# Side-chain recognition between a minibinder and a nitrogen fixation protein

The starting design was a helical minibinder of 80 residues, set against a nitrogen fixation protein from Pseudomonadota. All structures and binding effects described here were computed, not measured.

Target sequence: MTSDNPVLCPSAQPEWEGAQVIGVMTGTADKPEMAYLNAPQPVTEQLLELAGPVSPAEVFRFSAPCACTGCGHYAEAESKCRLAEKVVRFTPTVTEQLPVCAIRADCRWWLQEGRSACFRCPQVVTNNLKPTEDMRRAADYGVL

Starting design: GFDFDRLFREMAREQERIFERFPGDFDARIAALARMLKRNYRRVMREAGPTEANARSFMRIFRLIVQRLLIREQARLAAQ

Folding the sequences together gives this model.
Amino acid sequence: MTSDNPVLCPSAQPEWEGAQVIGVMTGTADKPEMAYLNAPQPVTEQLLELAGPVSPAEVFRFSAPCACTGCGHYAEAESKCRLAEKVVRFTPTVTEQLPVCAIRADCRWWLQEGRSACFRCPQVVTNNLKPTEDMRRAADYGVL
Amino acid sequence: GFDFDRLFREMAREQERIFERFPGDFDARIAALARMLKRNYRRVMREAGPTEANARSFMRIFRLIVQRLLIREQARLAAQ
């Protein structure tokens, strides 16, 4: 039973198999922040409908098992998430303290990049209305 | 202009009444909050105007309300 936990993505989509809410997006478009939950919250249709006129990803932060080859960010030859690398490489830290994160022990970004990714993680928002150049570079699939 | 701080205080008070009305019923709380959020979004668009700036200001409040919902639920489950 030990070591069989799936490696988790901290920036998943709500429709991915096994998706759970790990935080609520807070702050502003220019300075995204996240309020971390103490435990993952199940995704339900009713919860997602709470987002109303906006994409659920603008309100909630989702985790799910890493889709690996099913994700455009996954570098199969290296077994690495390129998004995690780009986030650390191209974006500034947004926090000075390591947040309490419910999925840290199994998080792809933590396992691969350590606290450097965690200090930047909240700013990765797919539907950011005013992304900084750094956030746009991190989200750009075109490098593939 | 439109007083978003006052709006937040009003919505937070209504949220507390929703929690009191539906103790231990997370789905009912979600449904009631969804109606409150939709109504107040429409109010902002009507009274403050349908601009991106006003939508962003409402979204800040919206996210705080959602955060309070989830934090309250986590605390409720932990107390069981």

The binder's third helix supplied most of the interface. Met59 and Phe62 lay against target Val54, Ala51 and Val59, while Val66, Gln67 and Leu70 covered a hydrophobic surface around target Val24 and Phe60. Arg63 and Gln74 hydrogen-bonded to the target backbone. From the second helix, Phe26 met target Gln41, and Asp27 and Ile30 rested on the target helix bearing Gln46.

Each step modified the parent, the best design up to that point.

## Arginine 63 to proline, leucine 69 to tyrosine

Changing arginine 63 to proline and leucine 69 to tyrosine sharply decreased predicted affinity. Arg63 had bonded to the backbone of target Glu58, whereas Leu69 only grazed target Leu50. The variant could not be placed reliably. Proline may have disrupted the third helix, but the two effects were not separated.

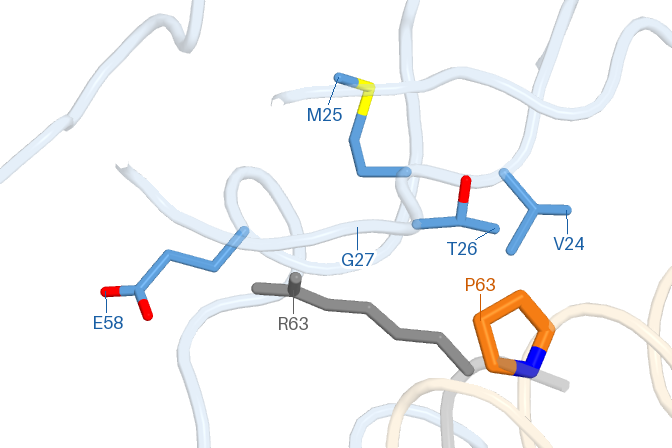
Arginine 63 to proline near target Met25 and Glu58, with the old side chain gray, the new one orange and target residues blue. Here and below, any dashes link polar atoms that lie close in one sampled model; a bond that most other predictions lack is treated as absent in the text.

## Methionine 59 to leucine

Predicted affinity increased greatly on changing methionine 59 to leucine, and this variant became the parent. Both side chains rested on target Val54, so the contacts left the gain unexplained. Leucine, being less flexible, may have lost less freedom on binding.

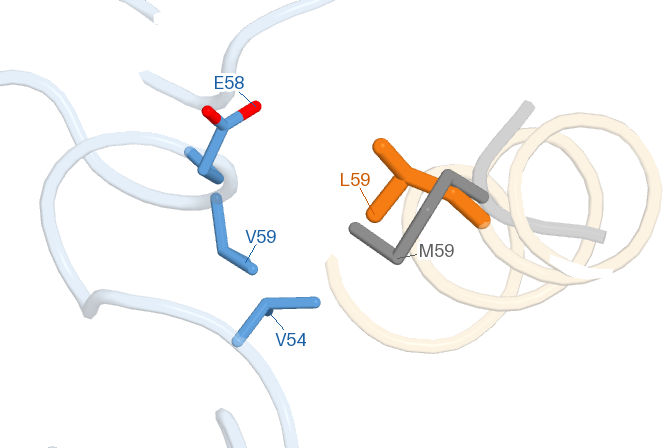
Methionine 59 to leucine, beside target Val54, Glu58 and Val59.

## Isoleucine 30 to histidine

The substitution of isoleucine 30 to histidine brought a large decrease in predicted affinity. Ile30 had nestled against target Gln46, Leu47 and Leu50; with histidine, no dependable binding arrangement emerged. A polar ring probably suited the two leucines poorly.

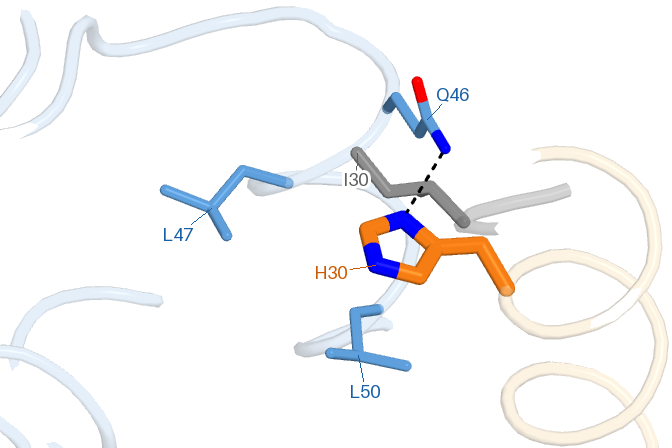
Isoleucine 30 to histidine, facing target Gln46, Leu47 and Leu50.

## Leucine 69 to tryptophan

Changing leucine 69 to tryptophan decreased predicted affinity steeply. Although Leu69 had scarcely reached target Leu50, its replacement left the binder's placement uncertain. Together with the earlier tyrosine variant, this suggested little tolerance for a large aromatic ring here.

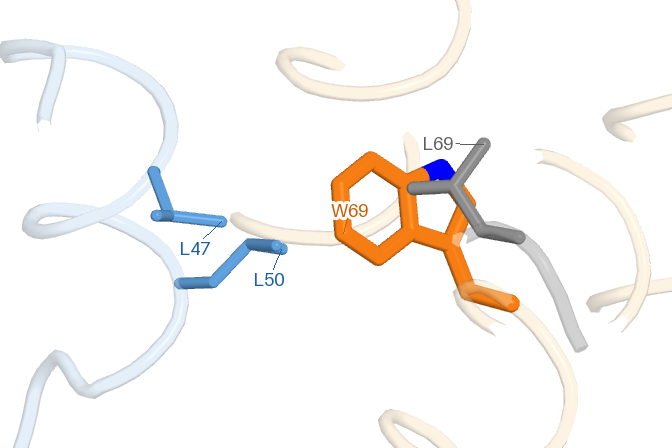
Leucine 69 to tryptophan, near target Leu47 and Leu50.

## Glutamine 67 to leucine, isoleucine 71 to arginine

Together, glutamine 67 to leucine and isoleucine 71 to arginine increased predicted affinity, and both were carried forward. Leu67 kept glutamine's contacts with target Val24 and Ala35 while offering them a nonpolar partner. Ile71 had made no stable contact, but Arg71 hydrogen-bonded to the backbone of target Tyr36. Either change, or both, could have accounted for the gain.

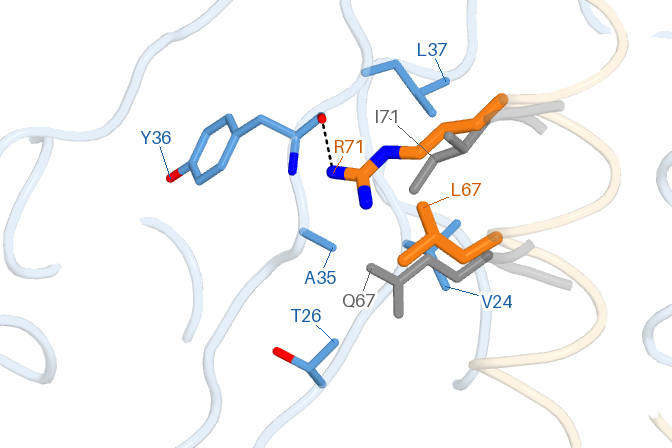
Glutamine 67 to leucine and isoleucine 71 to arginine, with target Val24, Ala35 and Tyr36.

## Alanine 31 to proline

Predicted affinity held about steady on changing alanine 31 to proline, so the parent stood. Proline pressed against target Gln46, which alanine had only brushed, while binder Asp27 lost its packing there. The exchanges may have offset one another.

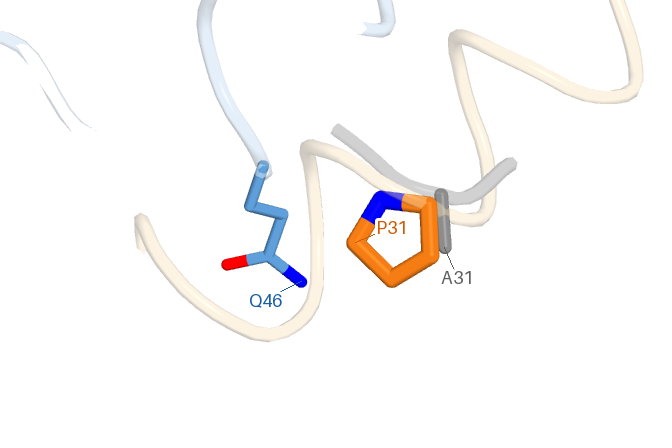
Alanine 31 to proline, beside target Gln46.

## Aspartate 27 to asparagine, arginine 63 to leucine

A large decrease in predicted affinity followed aspartate 27 to asparagine with arginine 63 to leucine. Asn27 stayed against target Gln46 but lacked the parent's backbone hydrogen bond. Leu63 touched target Val24 and Val59, giving up arginine's salt bridge and hydrogen bond to target Glu58. This step alone could not apportion the loss.

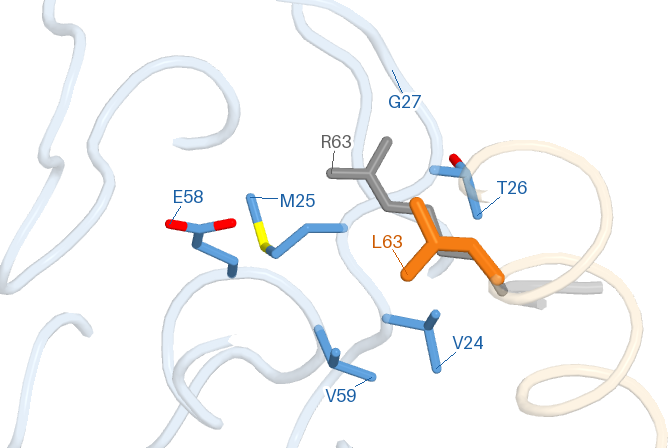
Arginine 63 to leucine, among target Val24, Glu58 and Val59.

## Glutamine 74 to phenylalanine

Changing glutamine 74 to phenylalanine greatly decreased predicted affinity. The amide had hydrogen-bonded to the backbone of target Asn38 and Ala39; the ring lay against target Gln41 instead, and the second helix's contacts shifted. Nonpolar packing apparently did not replace those bonds to the loop.

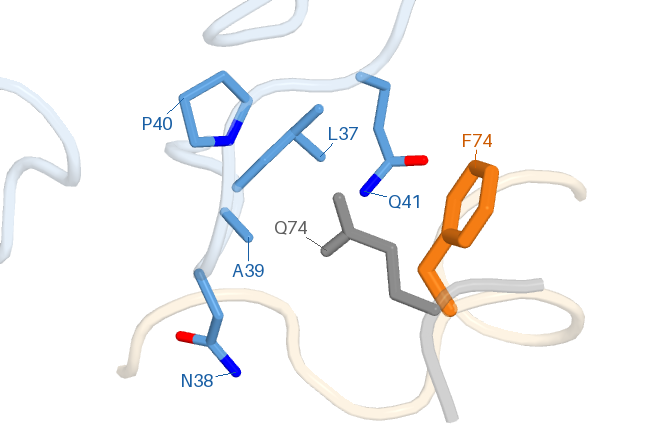
Glutamine 74 to phenylalanine, along target Asn38, Ala39 and Gln41.

## Arginine 63 to tyrosine

On its own, arginine 63 to tyrosine caused a steep decrease in predicted affinity. Tyrosine retained contact with target Val24 and Met25 and added Thr26, but lost both polar links to target Glu58. Arginine's charge and hydrogen bonding therefore seemed to matter more than its bulk.

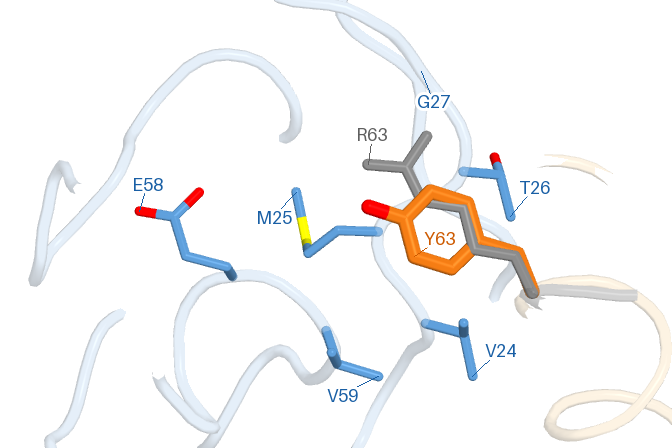
Arginine 63 to tyrosine near target Met25, Thr26 and Glu58, with the old binder overlaid on the new pose.

## Valine 66 to leucine

Predicted affinity decreased sharply with valine 66 to leucine. The larger residue kept its hold on target Val59 and Phe60 and also reached Leu50, but the salt bridge between binder Arg63 and target Glu58 disappeared. Extra volume at this central position may have disturbed the seating of the helix.

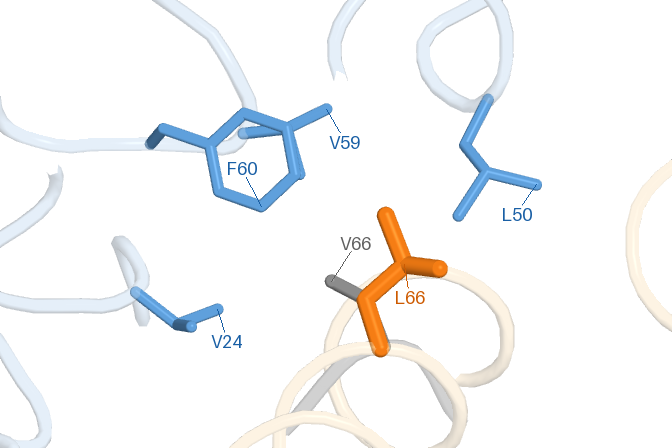
Valine 66 to leucine, against target Leu50, Val59 and Phe60.

## Aspartate 27 to asparagine

Taken alone, aspartate 27 to asparagine left predicted affinity essentially unchanged and was not kept. Contact with target Gln46 persisted without the backbone hydrogen bond. This pointed to Leu63 as the cause of the earlier pair's loss.

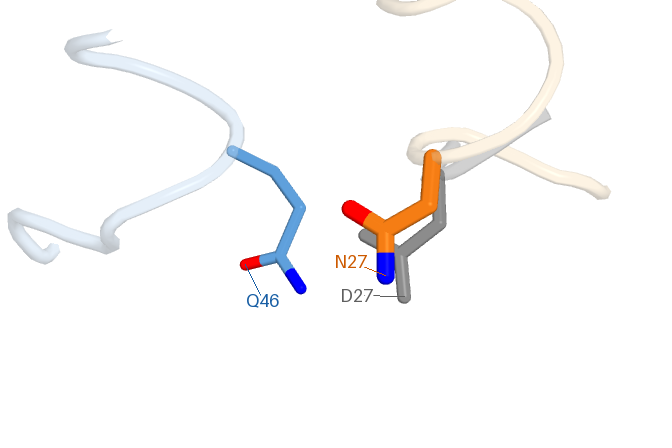
Aspartate 27 to asparagine, next to target Gln46.

## Isoleucine 30 to valine, lysine 38 to arginine

Combining isoleucine 30 to valine with lysine 38 to arginine made little difference to predicted affinity, and neither was retained. Val30 still met target Gln46 and Leu50 but no longer Leu47. Arg38 hydrogen-bonded to the backbone of target Glu49, where lysine had lacked a lasting partner. The effects may have been small or mutually cancelling.

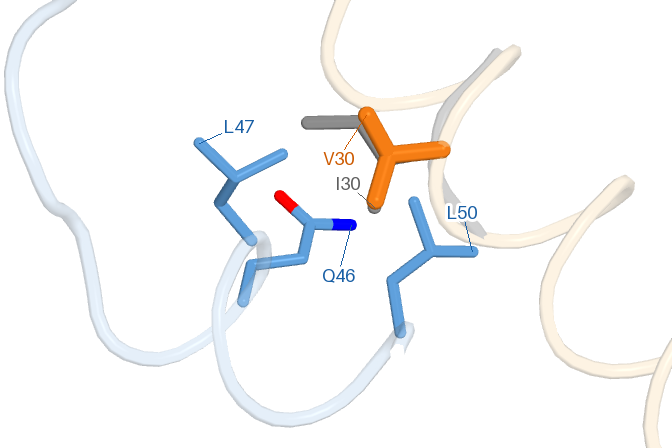
Isoleucine 30 to valine, facing target Gln46, Leu47 and Leu50.

## Aspartate 27 to asparagine, arginine 63 to aspartate

Pairing aspartate 27 to asparagine with arginine 63 to aspartate greatly decreased predicted affinity. Asn27 again touched target Gln46, while Asp63 met target Val24 and Thr26 without bonding to Glu58. Since Asn27 alone was neutral, the likely cause was the short, negative side chain replacing that glutamate's positive partner.

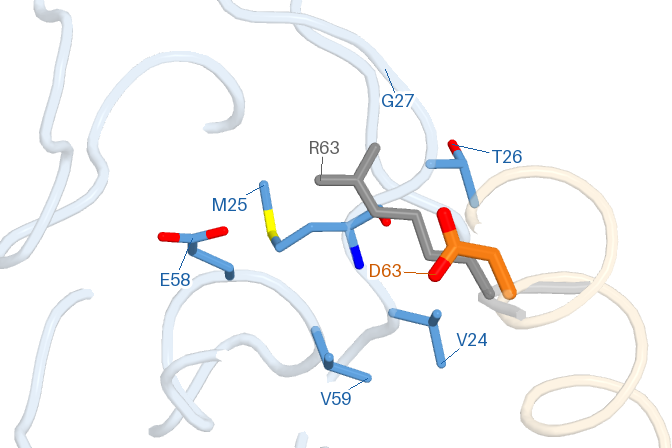
Arginine 63 to aspartate, near target Val24, Thr26 and Glu58.

## Phenylalanine 62 to isoleucine

Changing phenylalanine 62 to isoleucine increased predicted affinity and gave a new parent. The ring had contacted target Leu50, Ala51 and Val59; isoleucine kept only Val59. Elsewhere, binder Leu37 gained target Leu50 and binder Leu59 gained target Glu58, although binder Asp27 and Leu70 lost contacts. The smaller side chain may have let the helices settle more favorably.

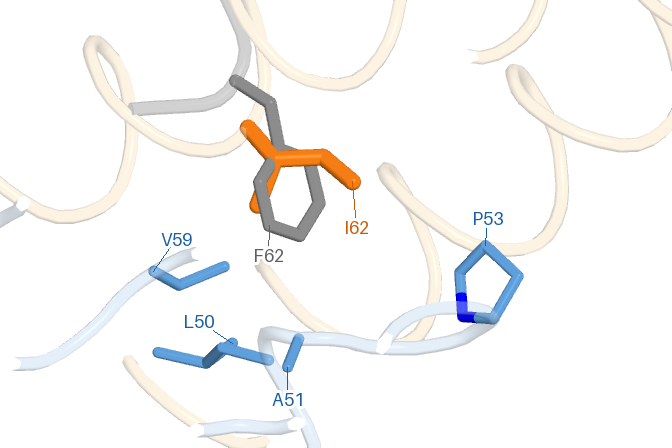
Phenylalanine 62 to isoleucine, among target Leu50, Ala51 and Val59.

## Alanine 34 to glycine

Predicted affinity was much the same after changing alanine 34 to glycine, and alanine stayed. Both residues merely skimmed target Leu50, suggesting that the methyl group contributed little.

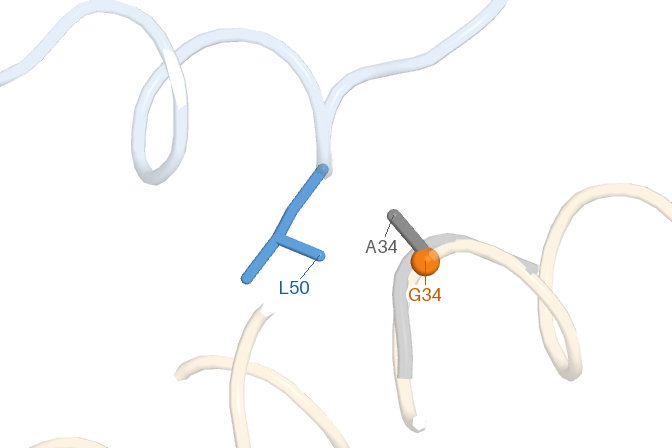
Alanine 34 to glycine, near target Leu50.

## Isoleucine 62 to leucine, arginine 63 to glutamate

The combination of isoleucine 62 to leucine and arginine 63 to glutamate decreased predicted affinity. Leu62 reached target Ala51 as well as Val59. Glu63 remained against target Met25 but forfeited the bonds to Glu58. Charge reversal was a plausible cause, though neither substitution was tested alone.

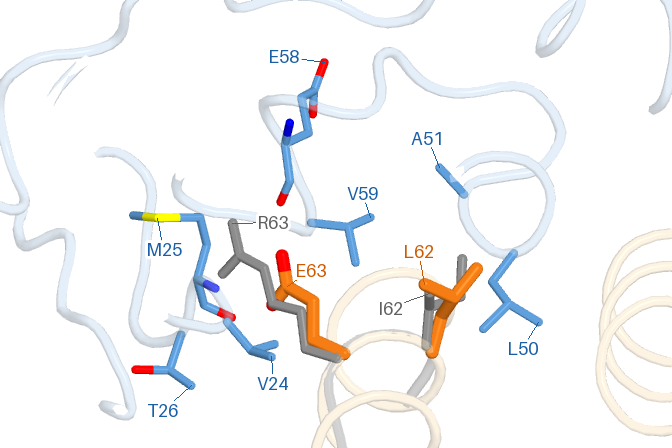
Isoleucine 62 to leucine and arginine 63 to glutamate near target Ala51, Glu58 and Val59, with the old binder overlaid on the new pose.

## Phenylalanine 8 to leucine

Changing phenylalanine 8 to leucine had no appreciable effect on predicted affinity, and the parent remained. Neither side chain at this first-helix position engaged the target consistently.

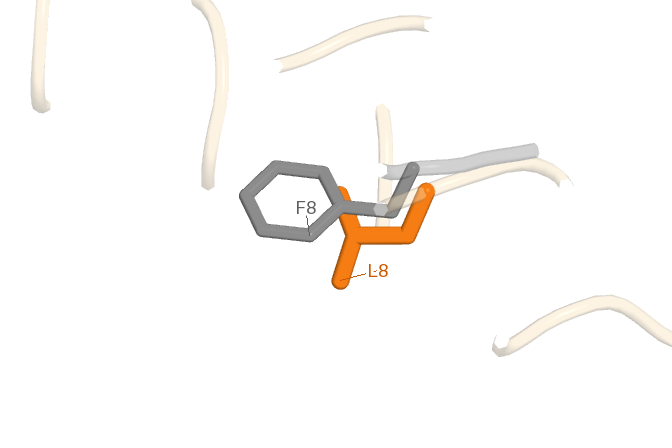
Phenylalanine 8 to leucine, with no target residue near enough to draw.

## Glutamine 74 to phenylalanine, alongside Ile62

In the parent carrying Ile62, glutamine 74 to phenylalanine decreased predicted affinity, though less severely than before. This time the ring rested on target Asn38 and Ala39, but it could not reproduce glutamine's hydrogen bonds to their backbone. Their loss was again the likely cost.

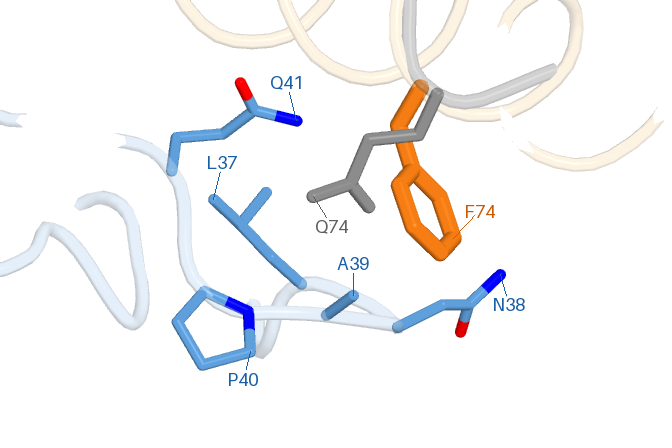
Glutamine 74 to phenylalanine, beside target Asn38 and Ala39.

## The resulting design

The best design carried methionine 59 to leucine, phenylalanine 62 to isoleucine, glutamine 67 to leucine and isoleucine 71 to arginine, all in the third helix. Its predicted affinity was far above that of the start, and its interface was modelled with confidence.

Final sequence: GFDFDRLFREMAREQERIFERFPGDFDARIAALARMLKRNYRRVMREAGPTEANARSFLRIIRLIVLRLLRREQARLAAQ

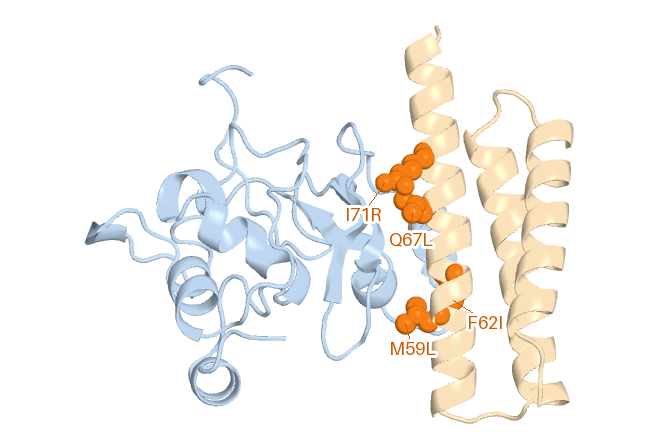
The final complex, with the target pale blue, the binder pale orange and side chains differing from the start as orange spheres.

## What the target asked of a binder

The predictions favored closely sized aliphatic side chains on the binder's third helix: leucine at 59, isoleucine at 62 against target Val59, and valine at 66 against target Leu50, Val59 and Phe60. Binder Leu70, never varied, extended this surface. On the second helix, Ile30 suited target Leu47 and Leu50, with valine tolerated alongside Arg38.

Around this core, they favored polar anchors: binder Arg63 for the charge and backbone of target Glu58, and binder Gln74 for the backbone of target Asn38 and Ala39. Binder Leu67 and Arg71 were favored as a pair, covering target Val24 and Ala35 and bonding to the backbone of Tyr36.

The predictions argued against replacing binder Arg63, enlarging Val66, or placing histidine at 30, tryptophan at 69 or phenylalanine at 74. Added packing did not compensate for losing the polar bonds at 63 or 74.